The binder covers a surface of the target made of short helices, a pair of strands and the loops that join them, where hydrophobic side chains lie among polar and charged ones. The target is an Rrf2 family transcriptional regulator from Bacillaceae, and the sequence shown may be just one domain of it. The binder is a helical minibinder of 92 residues. All structures and outcomes below come from a structural model, so they are plausible predictions that no experiment has verified.

Target sequence: MKLTLYTDYSIQVLMYLGTLPSGRLATMREIASTFDISYNHLMKIIQTLSKEGIIVTYRGRNGGLVLAEEPHEIRIGQLVRTLENLDLGECYKEAGGHCILAESCMLKQILDKALSSFLSVLDEHTLQDLIQNKTSLRELFNIPID

Starting binder sequence: GLDDLISELRRLFRRIRREYLKQNPDADPEITLNLLDWIFDDMIEDLENGDADQLDDLDDFFEDMDEADREAYRRFRSRFLRARRQRQRRNQ

Predicted starting complex, target first:
């Protein structure tokens, strides 16, 4: 199993937002330049995260991006469920064919259990766990320390 | 001058806004337009300061536009680069 680059970038964006000093908004320029993400990719990430209520966008010259929830409320497993299509079997993909063993398929049952175990581990962690050392992250991200 | 270039770029941005929404029908229009406006404001500011780095991102936005819009962008791009070279000479 491999998480997509889209998921990887999305988590990086959320880590950036979670490391900002209180009351600070991030601009798209800050994020795009920090992670070398094209504006087209960043627009798609922001559209998804905003639609899901994970971030808030504020309009205007002084607008920007901020987390809509506290980092400890943002479960990593929920992010992965939101950002990934987690169909592991060929028989159950949107473009795939029909499996003759459908509901009784042992392979599907094994793969579903493996996926549940994977997500269970991720569900034990939050965005806060990823940003515990804010001083080091702010230096890495070139965020001004007030 | 520079005012004419900025006016033409703003006209091109309005066409990008319209086409982007047509190509991305599942996107939330209010959020999308806000994001595009932020990008365009940033690009105008950088271009006014002679920073040409944003041209790669503009190239990407115009790739899927019709030929008339692509031609208009190529004319803008050429005029901008000429104007940028002239400003750099004066600021030596």

At the start, the binder's second helix makes most of the contacts, lying across target Met28, Arg29, Tyr39 and Met43 and reaching the strands. Each round makes one or more swaps in the parent, meaning the best design so far, and compares the result with it. Swaps are always in the binder.

Round 1 tries p.Thr32Met in the second helix, where the threonine only grazes target Met43 and Gln47. The variant performs on a par with the parent in silico and is not kept. The methionine lies against target Met43, Lys44 and Gln47, and binder Asp41 gains a salt bridge to target Arg59, while binder Asp42 stops packing against target Arg29. The gains and the loss may cancel.

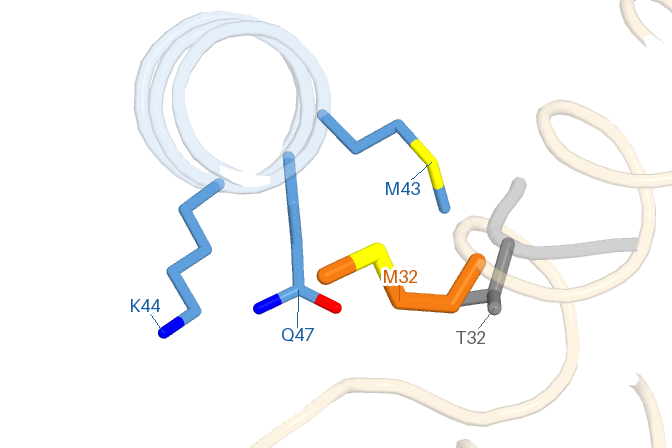
The p.Thr32Met swap beside target Met43, Lys44 and Gln47, with the old side chain in gray, the new one in orange and target residues in blue. These views use one predicted model apiece and draw its polar contacts as dashes; the discussion ignores those that don't recur across predictions.

Round 2 makes p.Asp28Gln in the loop before the second helix. The aspartate has no lasting contact with the target. In silico, the variant underperforms the parent, and the model cannot place it reliably. Contacts do not explain this. An aspartate just ahead of a helix often caps it, so the swap may disturb the binder's own shape.

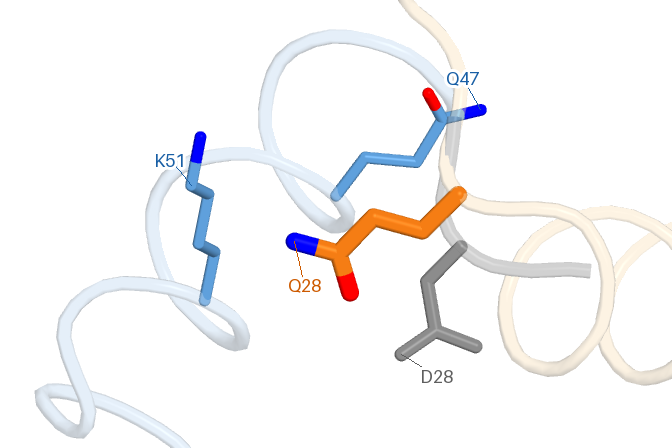
The site of p.Asp28Gln, with target Gln47 and Lys51.

Round 3 combines p.Ala27Phe + p.Leu36Arg. Ala27, in the same loop, brushes target Gln47, and Leu36, in the second helix, rests on target Met43. The pair underperforms by a wide margin in silico, with no dependable binding geometry. A charge in place of a leucine that covers a methionine is a plausible cause, but the bulky ring in the loop could also contribute.

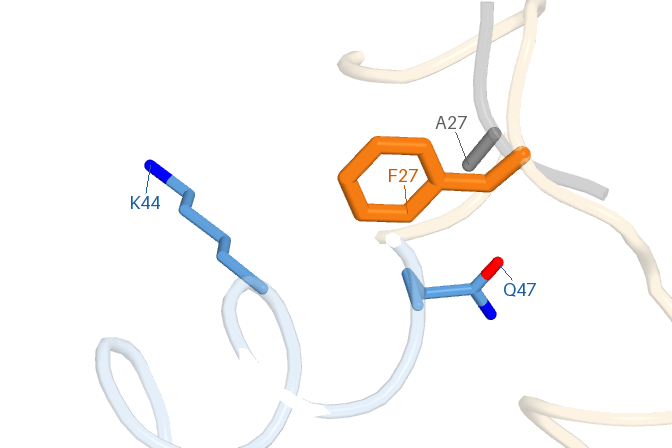
The p.Ala27Phe swap, shown with target Lys44 and Gln47.

In round 4 the swaps are p.Glu45Gly + p.Phe61Met. Glu45 in the second helix holds no steady contact, and Phe61 in the third helix just reaches target Asn40. This design underperforms the parent in silico, and its position on the target is uncertain. Glycine tends to weaken a helix and the phenylalanine may support the binder's core, so either swap could act through the fold.

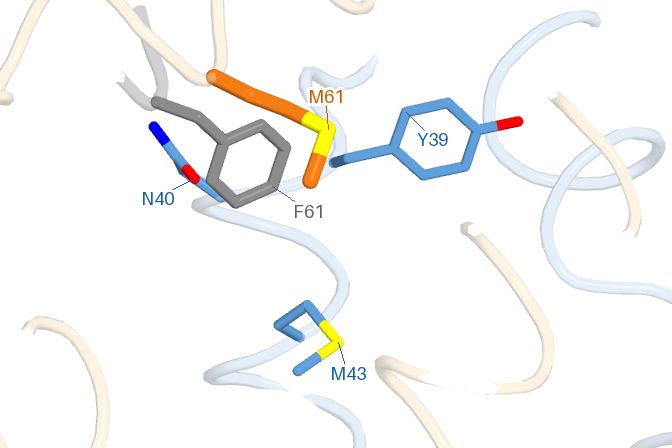
The p.Phe61Met swap near target Tyr39, Asn40 and Met43.

Round 5 tests p.Phe61Tyr alone, adding a hydroxyl to the ring that skims target Asn40. The result underperforms in silico. No reliable complex emerges, which so light a contact hardly explains. If the ring is partly buried within the binder, a polar group may be hard to accommodate there.

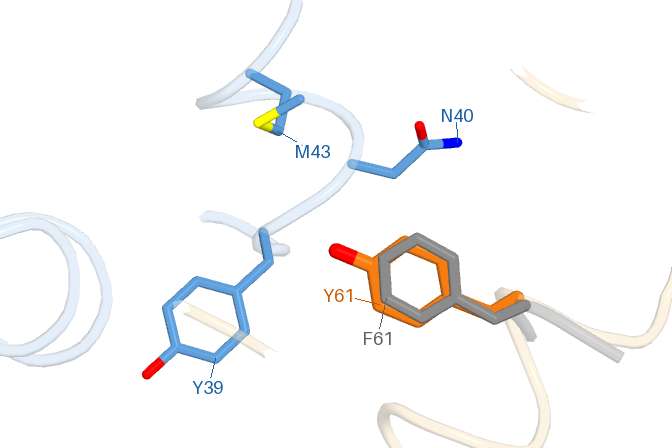
The p.Phe61Tyr swap, with target Tyr39, Asn40 and Met43 drawn.

Round 6 turns to p.Leu35Glu. This leucine in the second helix sits against target Met28, Met43 and Ile46. The swap underperforms the parent in silico and leaves the model unsure of the binding arrangement. These target side chains form a hydrophobic patch that leucine probably fits well, whereas a carboxylate would have to shed water with no opposite charge to compensate.

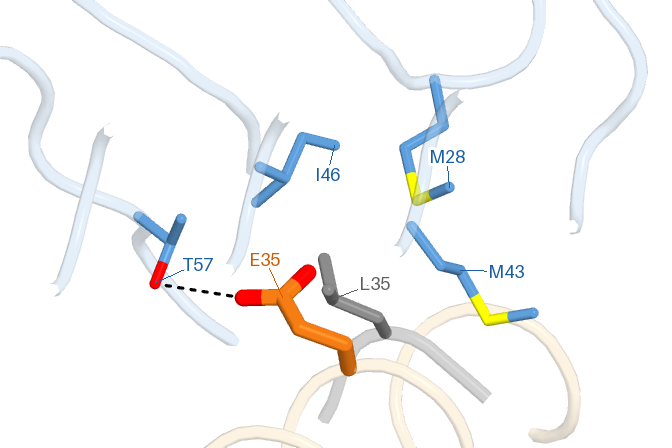
The p.Leu35Glu swap facing target Met28, Met43, Ile46 and Thr57.

Round 7 introduces p.Trp38Tyr, also in the second helix. The tryptophan spreads over target Met28, Thr57, Tyr58, Gly63, Gly64 and Leu65. In silico the variant is about level with the parent, which stays in place. Of those partners the tyrosine keeps only Met28, while binder Asp42 gains a hydrogen bond to target Tyr39. An aromatic ring on Met28 may be enough in this setting, or the new bond may offset the lost packing.

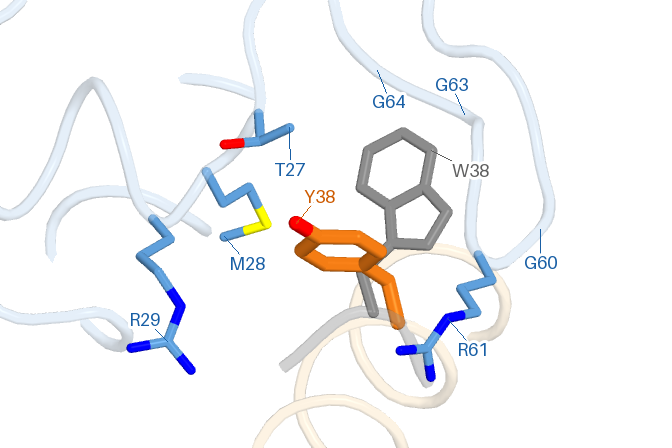
The p.Trp38Tyr swap among target Met28, Arg29, Gly60, Arg61, Gly63 and Gly64.

Round 8 pairs p.Leu35Phe + p.Asp46Gln in the second helix. Leu35 occupies the hydrophobic patch, and Asp46 forms a salt bridge with target Arg29. The variant heavily underperforms in silico and has no trustworthy placement. Phenylalanine is hydrophobic but may be too large for the space, and glutamine lacks the charge for a salt bridge. The two effects cannot be separated here.

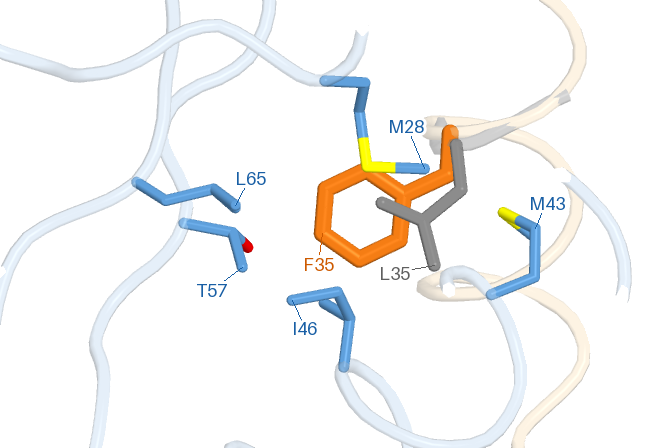
The p.Leu35Phe swap with target Met28, Met43, Ile46, Thr57 and Leu65.

Round 9 applies p.Asp28Gly + p.Leu35Arg, replacing the loop aspartate that has no steady partner and the leucine on target Met28, Met43 and Ile46. In silico, this design greatly underperforms the parent. The model finds no convincing way to dock it. Arginine probably suits the patch poorly in both size and charge, and losing the possible helix cap may add to the cost.

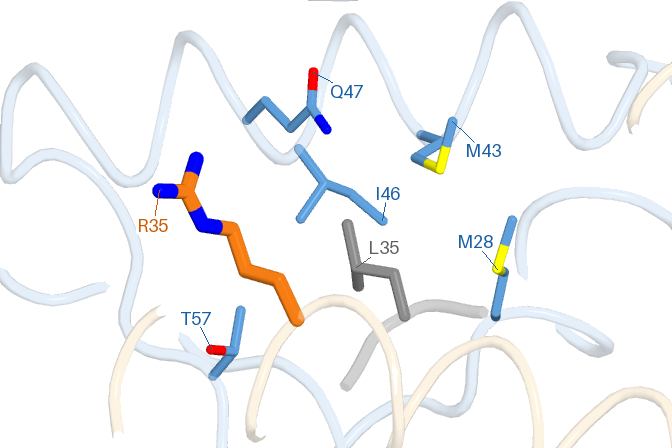
The p.Leu35Arg swap beside target Met28, Met43, Ile46 and Gln47.

Round 10 brings p.Ala27His + p.Ile31His. Ala27 lightly touches target Gln47, and Ile31, early in the second helix, lightly touches target Ser50. The combination underperforms in silico, without a well-defined complex. Polar rings may fit this edge of the interface less well than aliphatic side chains do, though neither swap is tested alone.

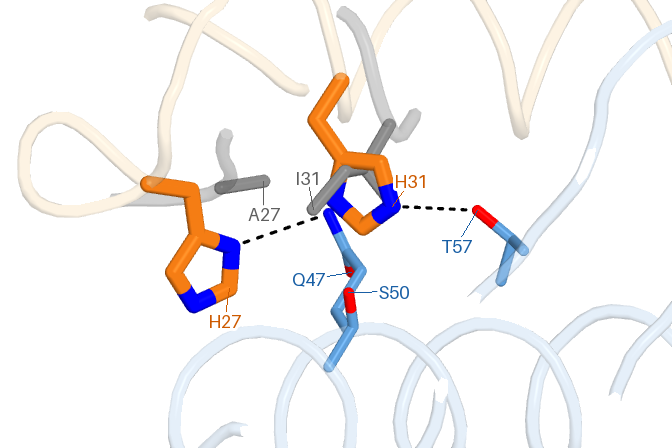
The p.Ala27His + p.Ile31His swaps near target Gln47, Ser50 and Thr57.

Round 11 changes the third helix with p.Asp53Arg + p.Asp60Glu. Asp53 has no regular partner on the target, and Asp60 grazes target Asn40. The variant outperforms the parent in silico and takes its place. The longer Glu60 packs against target Asn40, and binder Glu45 gains a salt bridge to target Arg29, while Arg53 makes no steady contact in this model. Extra reach may help, as may easing charge repulsion in a very acidic stretch of the binder, but neither swap can be credited individually.

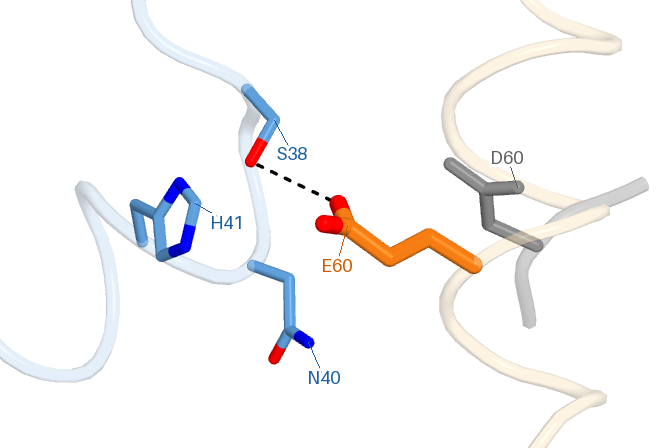
The p.Asp60Glu swap next to target Ser38, Asn40 and His41.

Round 12 tries p.Ala27Met + p.Phe61Tyr. In this parent Ala27 brushes target Gln47 and Phe61 packs against target Asn40. The pair underperforms in silico. Met27 settles onto target Gln47, but Tyr61 draws back to a faint contact with Asn40, and binder Met43 loses its packing on target Tyr39. Since the tyrosine was unfavorable alone in round 5, it is the likelier cause.

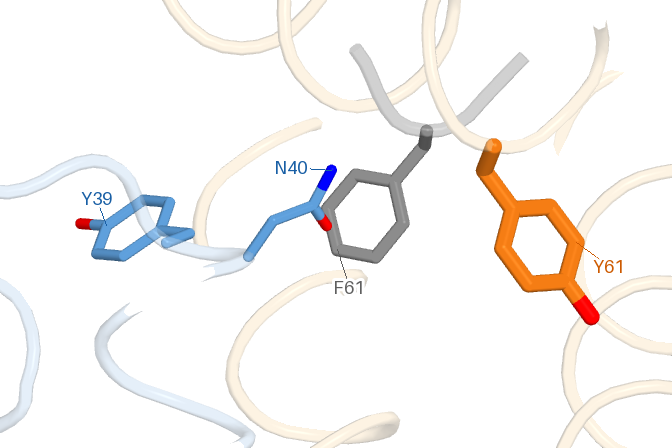
The p.Phe61Tyr swap with target Tyr39 and Asn40.

Round 13 makes p.Asp42Glu in the second helix. The aspartate engages target Arg29 through packing, a salt bridge and a backbone hydrogen bond. The swap underperforms the parent in silico. Glutamate gives up those interactions and hydrogen-bonds to target Tyr39 instead. Binder Ile31 gains packing on target Gln47, and binder Trp38 loses target Gly63. The charge is unchanged, so the extra methylene probably puts the carboxylate out of position for Arg29.

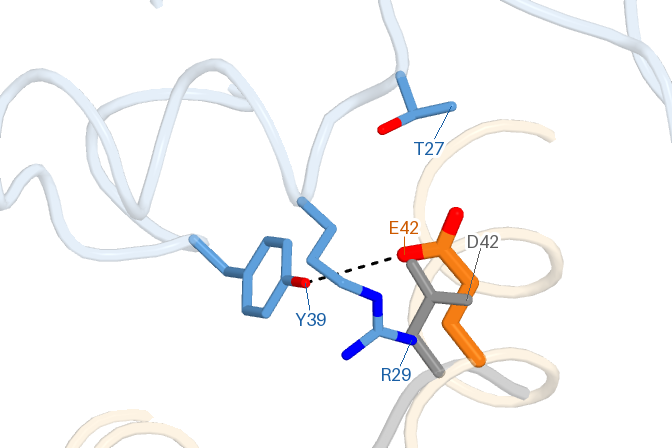
The p.Asp42Glu swap among target Thr27, Arg29 and Tyr39.

Round 14 tests p.Asp57Phe in the third helix, where the aspartate lies against target Ser38 and Tyr39. In silico the variant outperforms the parent, and it is carried forward. The phenylalanine packs on target Tyr39 and Asn40. Elsewhere, binder Arg53 forms a salt bridge with target Asp36, binder Gln54 hydrogen-bonds to target Tyr39 and binder Ile31 packs on target Gln47, although binder Met43 leaves Tyr39. A nonpolar ring is probably a better neighbor for the tyrosine than a carboxylate is, and it seems to help seat the third helix.

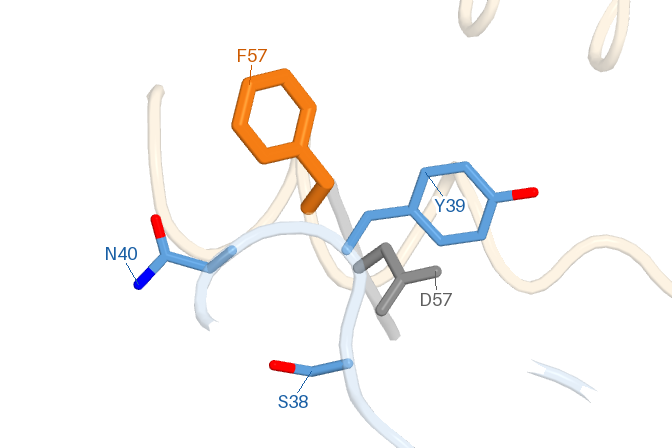
The p.Asp57Phe swap beside target Ser38, Tyr39 and Asn40.

Round 15 applies p.Asp42Glu to the new parent, in which Asp42 has its earlier interactions with target Arg29 plus a hydrogen bond to target Tyr39. This version underperforms in silico. The glutamate packs on and hydrogen-bonds to both target residues, including a bond to the Arg29 backbone, but the salt bridge is gone. That loss is common to both tests of this swap, which suggests that the shorter side chain is needed to align the charges.

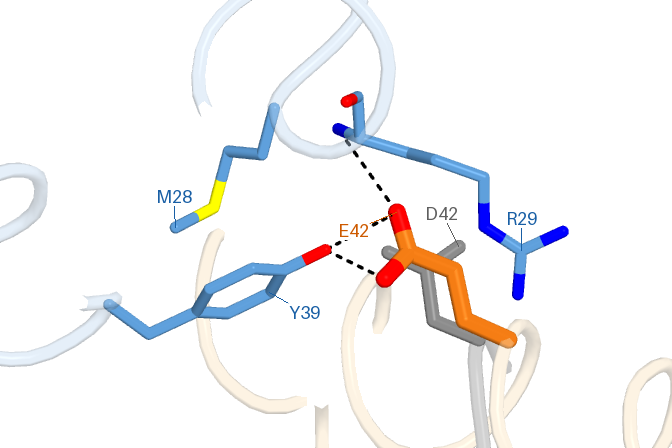
The p.Asp42Glu swap with target Met28, Arg29 and Tyr39.

Round 16 combines p.Ile31Leu + p.Gln54Ala. Ile31 rests on target Gln47, and Gln54, in the third helix, packs against and hydrogen-bonds to target Tyr39. The design outperforms the parent in silico and replaces it. Leu31 reaches target Ile46 and Thr57 as well as Gln47, while Ala54 only skims Tyr39. Binder Asp41 gains a salt bridge to target Arg61, binder Asp51 packs on target Arg29, and binder Arg53 packs on target Ser33. Leucine may extend the hydrophobic contact around binder Leu35, and alanine may let the third helix settle closer, but their shares are unknown.

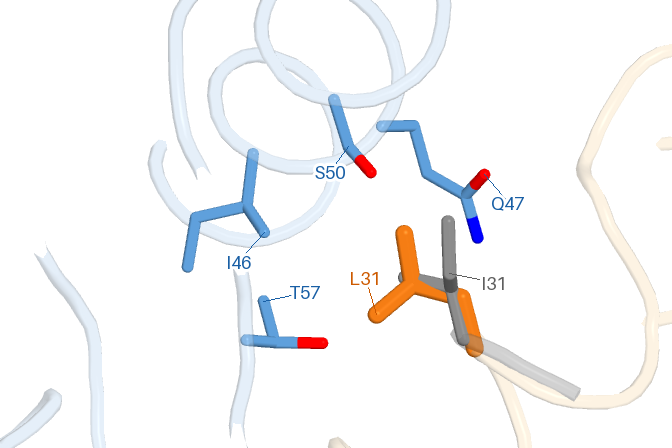
The p.Ile31Leu swap facing target Ile46, Gln47, Ser50 and Thr57.

In round 17 the swaps are p.Asp37Tyr + p.Arg53Val. Asp37 in the second helix has no steady contact. Arg53 lies along target Ala32, Ser33 and Tyr39 and forms a salt bridge with target Asp36. The variant underperforms the parent in silico. Tyr37 merely grazes target Gly60 and Arg61, and Val53 keeps only Tyr39. Losing the arginine's reach and charge is the likely cost, although the tyrosine may play a part.

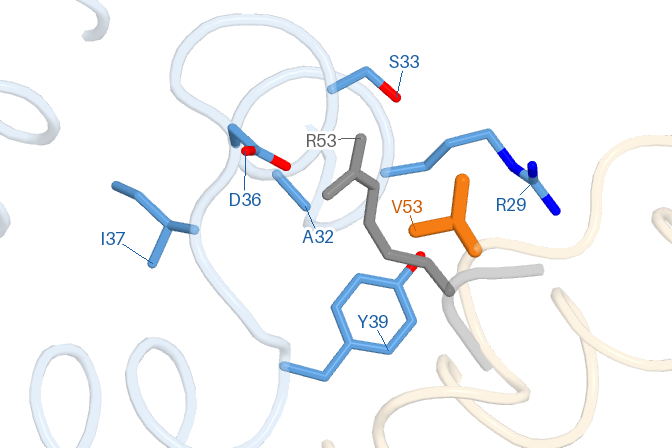
The p.Arg53Val swap near target Ala32, Ser33, Asp36 and Tyr39.

Round 18 joins p.Asp26Tyr + p.Leu35Arg. Asp26, in the loop before the second helix, has a faint contact with target Lys51, and Leu35 sits on target Met28, Met43 and Ile46. In silico the pair underperforms by a large margin, and the model cannot settle on a complex. As in round 9, a long, charged side chain in the hydrophobic patch is the main suspect, though it is again accompanied by another swap.

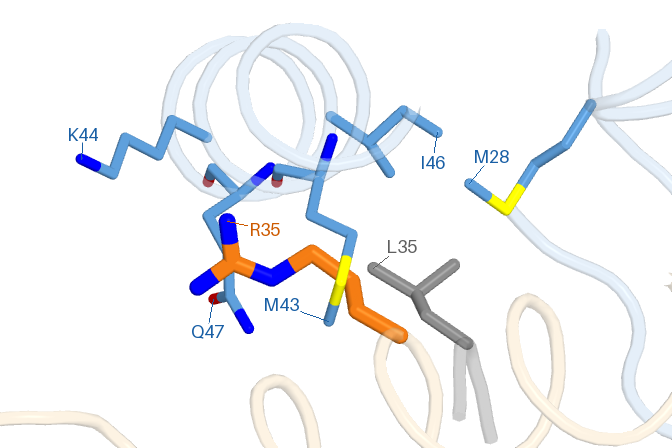
The p.Leu35Arg swap, with the variant laid onto the earlier design's pose, beside target Met28, Met43, Ile46 and Gln47.

Round 19 makes p.Trp38Met. Here the tryptophan covers target Met28, Gly63, Gly64 and Leu65 and hydrogen-bonds to the backbone of target Gly60. The swap underperforms in silico. Methionine retains only Met28 and Gly64. Binder Ala27 and Asp51 also lose their packing on target Gln47 and Arg29 respectively, and binder Asp41 loses its salt bridge to target Arg61. Tyrosine was tolerated in an earlier parent, so a flat aromatic ring may be what matters against this glycine-rich stretch.

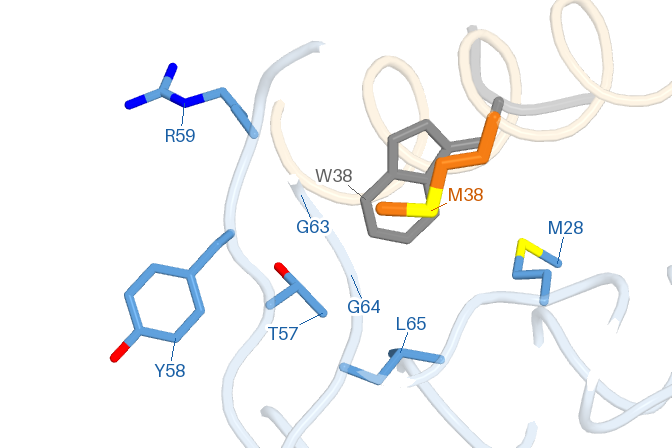
The p.Trp38Met swap with target Met28, Thr57, Gly63, Gly64 and Leu65.

The best design overall comes from round 16 and carries p.Ile31Leu + p.Asp53Arg + p.Gln54Ala + p.Asp57Phe + p.Asp60Glu. It far outperforms the starting design in silico, and its interface is predicted with confidence.

Final binder sequence: GLDDLISELRRLFRRIRREYLKQNPDADPELTLNLLDWIFDDMIEDLENGDARALDFLDEFFEDMDEADREAYRRFRSRFLRARRQRQRRNQ

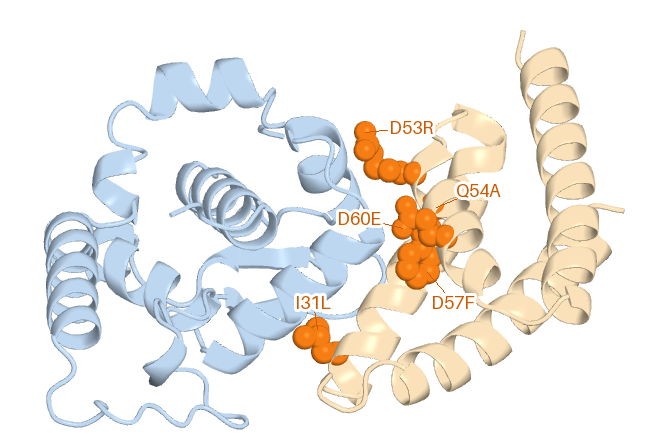
The whole final complex, with the target in pale blue, the binder in pale orange and the side chains that differ from the start as orange spheres.

The predictions favor a hydrophobic helix face over target Met28, Met43 and Ile46. Binder Leu35 is at its center, flanked by Leu36 and Ile39, and the best design extends it with Leu31. Toward the target's strands and glycine-rich loop, they favor an aromatic residue at binder position 38, where tryptophan makes the broadest contact.

Around this center, the modelled interface relies on well-placed charges and another aromatic ring. Target Arg29 is met by binder Asp42, Asp46 and Asp51, with aspartate preferred to glutamate at position 42. Target Arg61 pairs with binder Asp41, and target Asp36 with a long, basic side chain at binder position 53. Target Tyr39 is better served by phenylalanine than by aspartate at binder position 57.

The predictions argue against charge at binder position 35 and, on the evidence of paired swaps only, against a large ring there or arginine at position 36. They also favor leaving binder Asp28 and Phe61 unchanged, since even residues with little target contact may hold the binder in the shape this surface requires.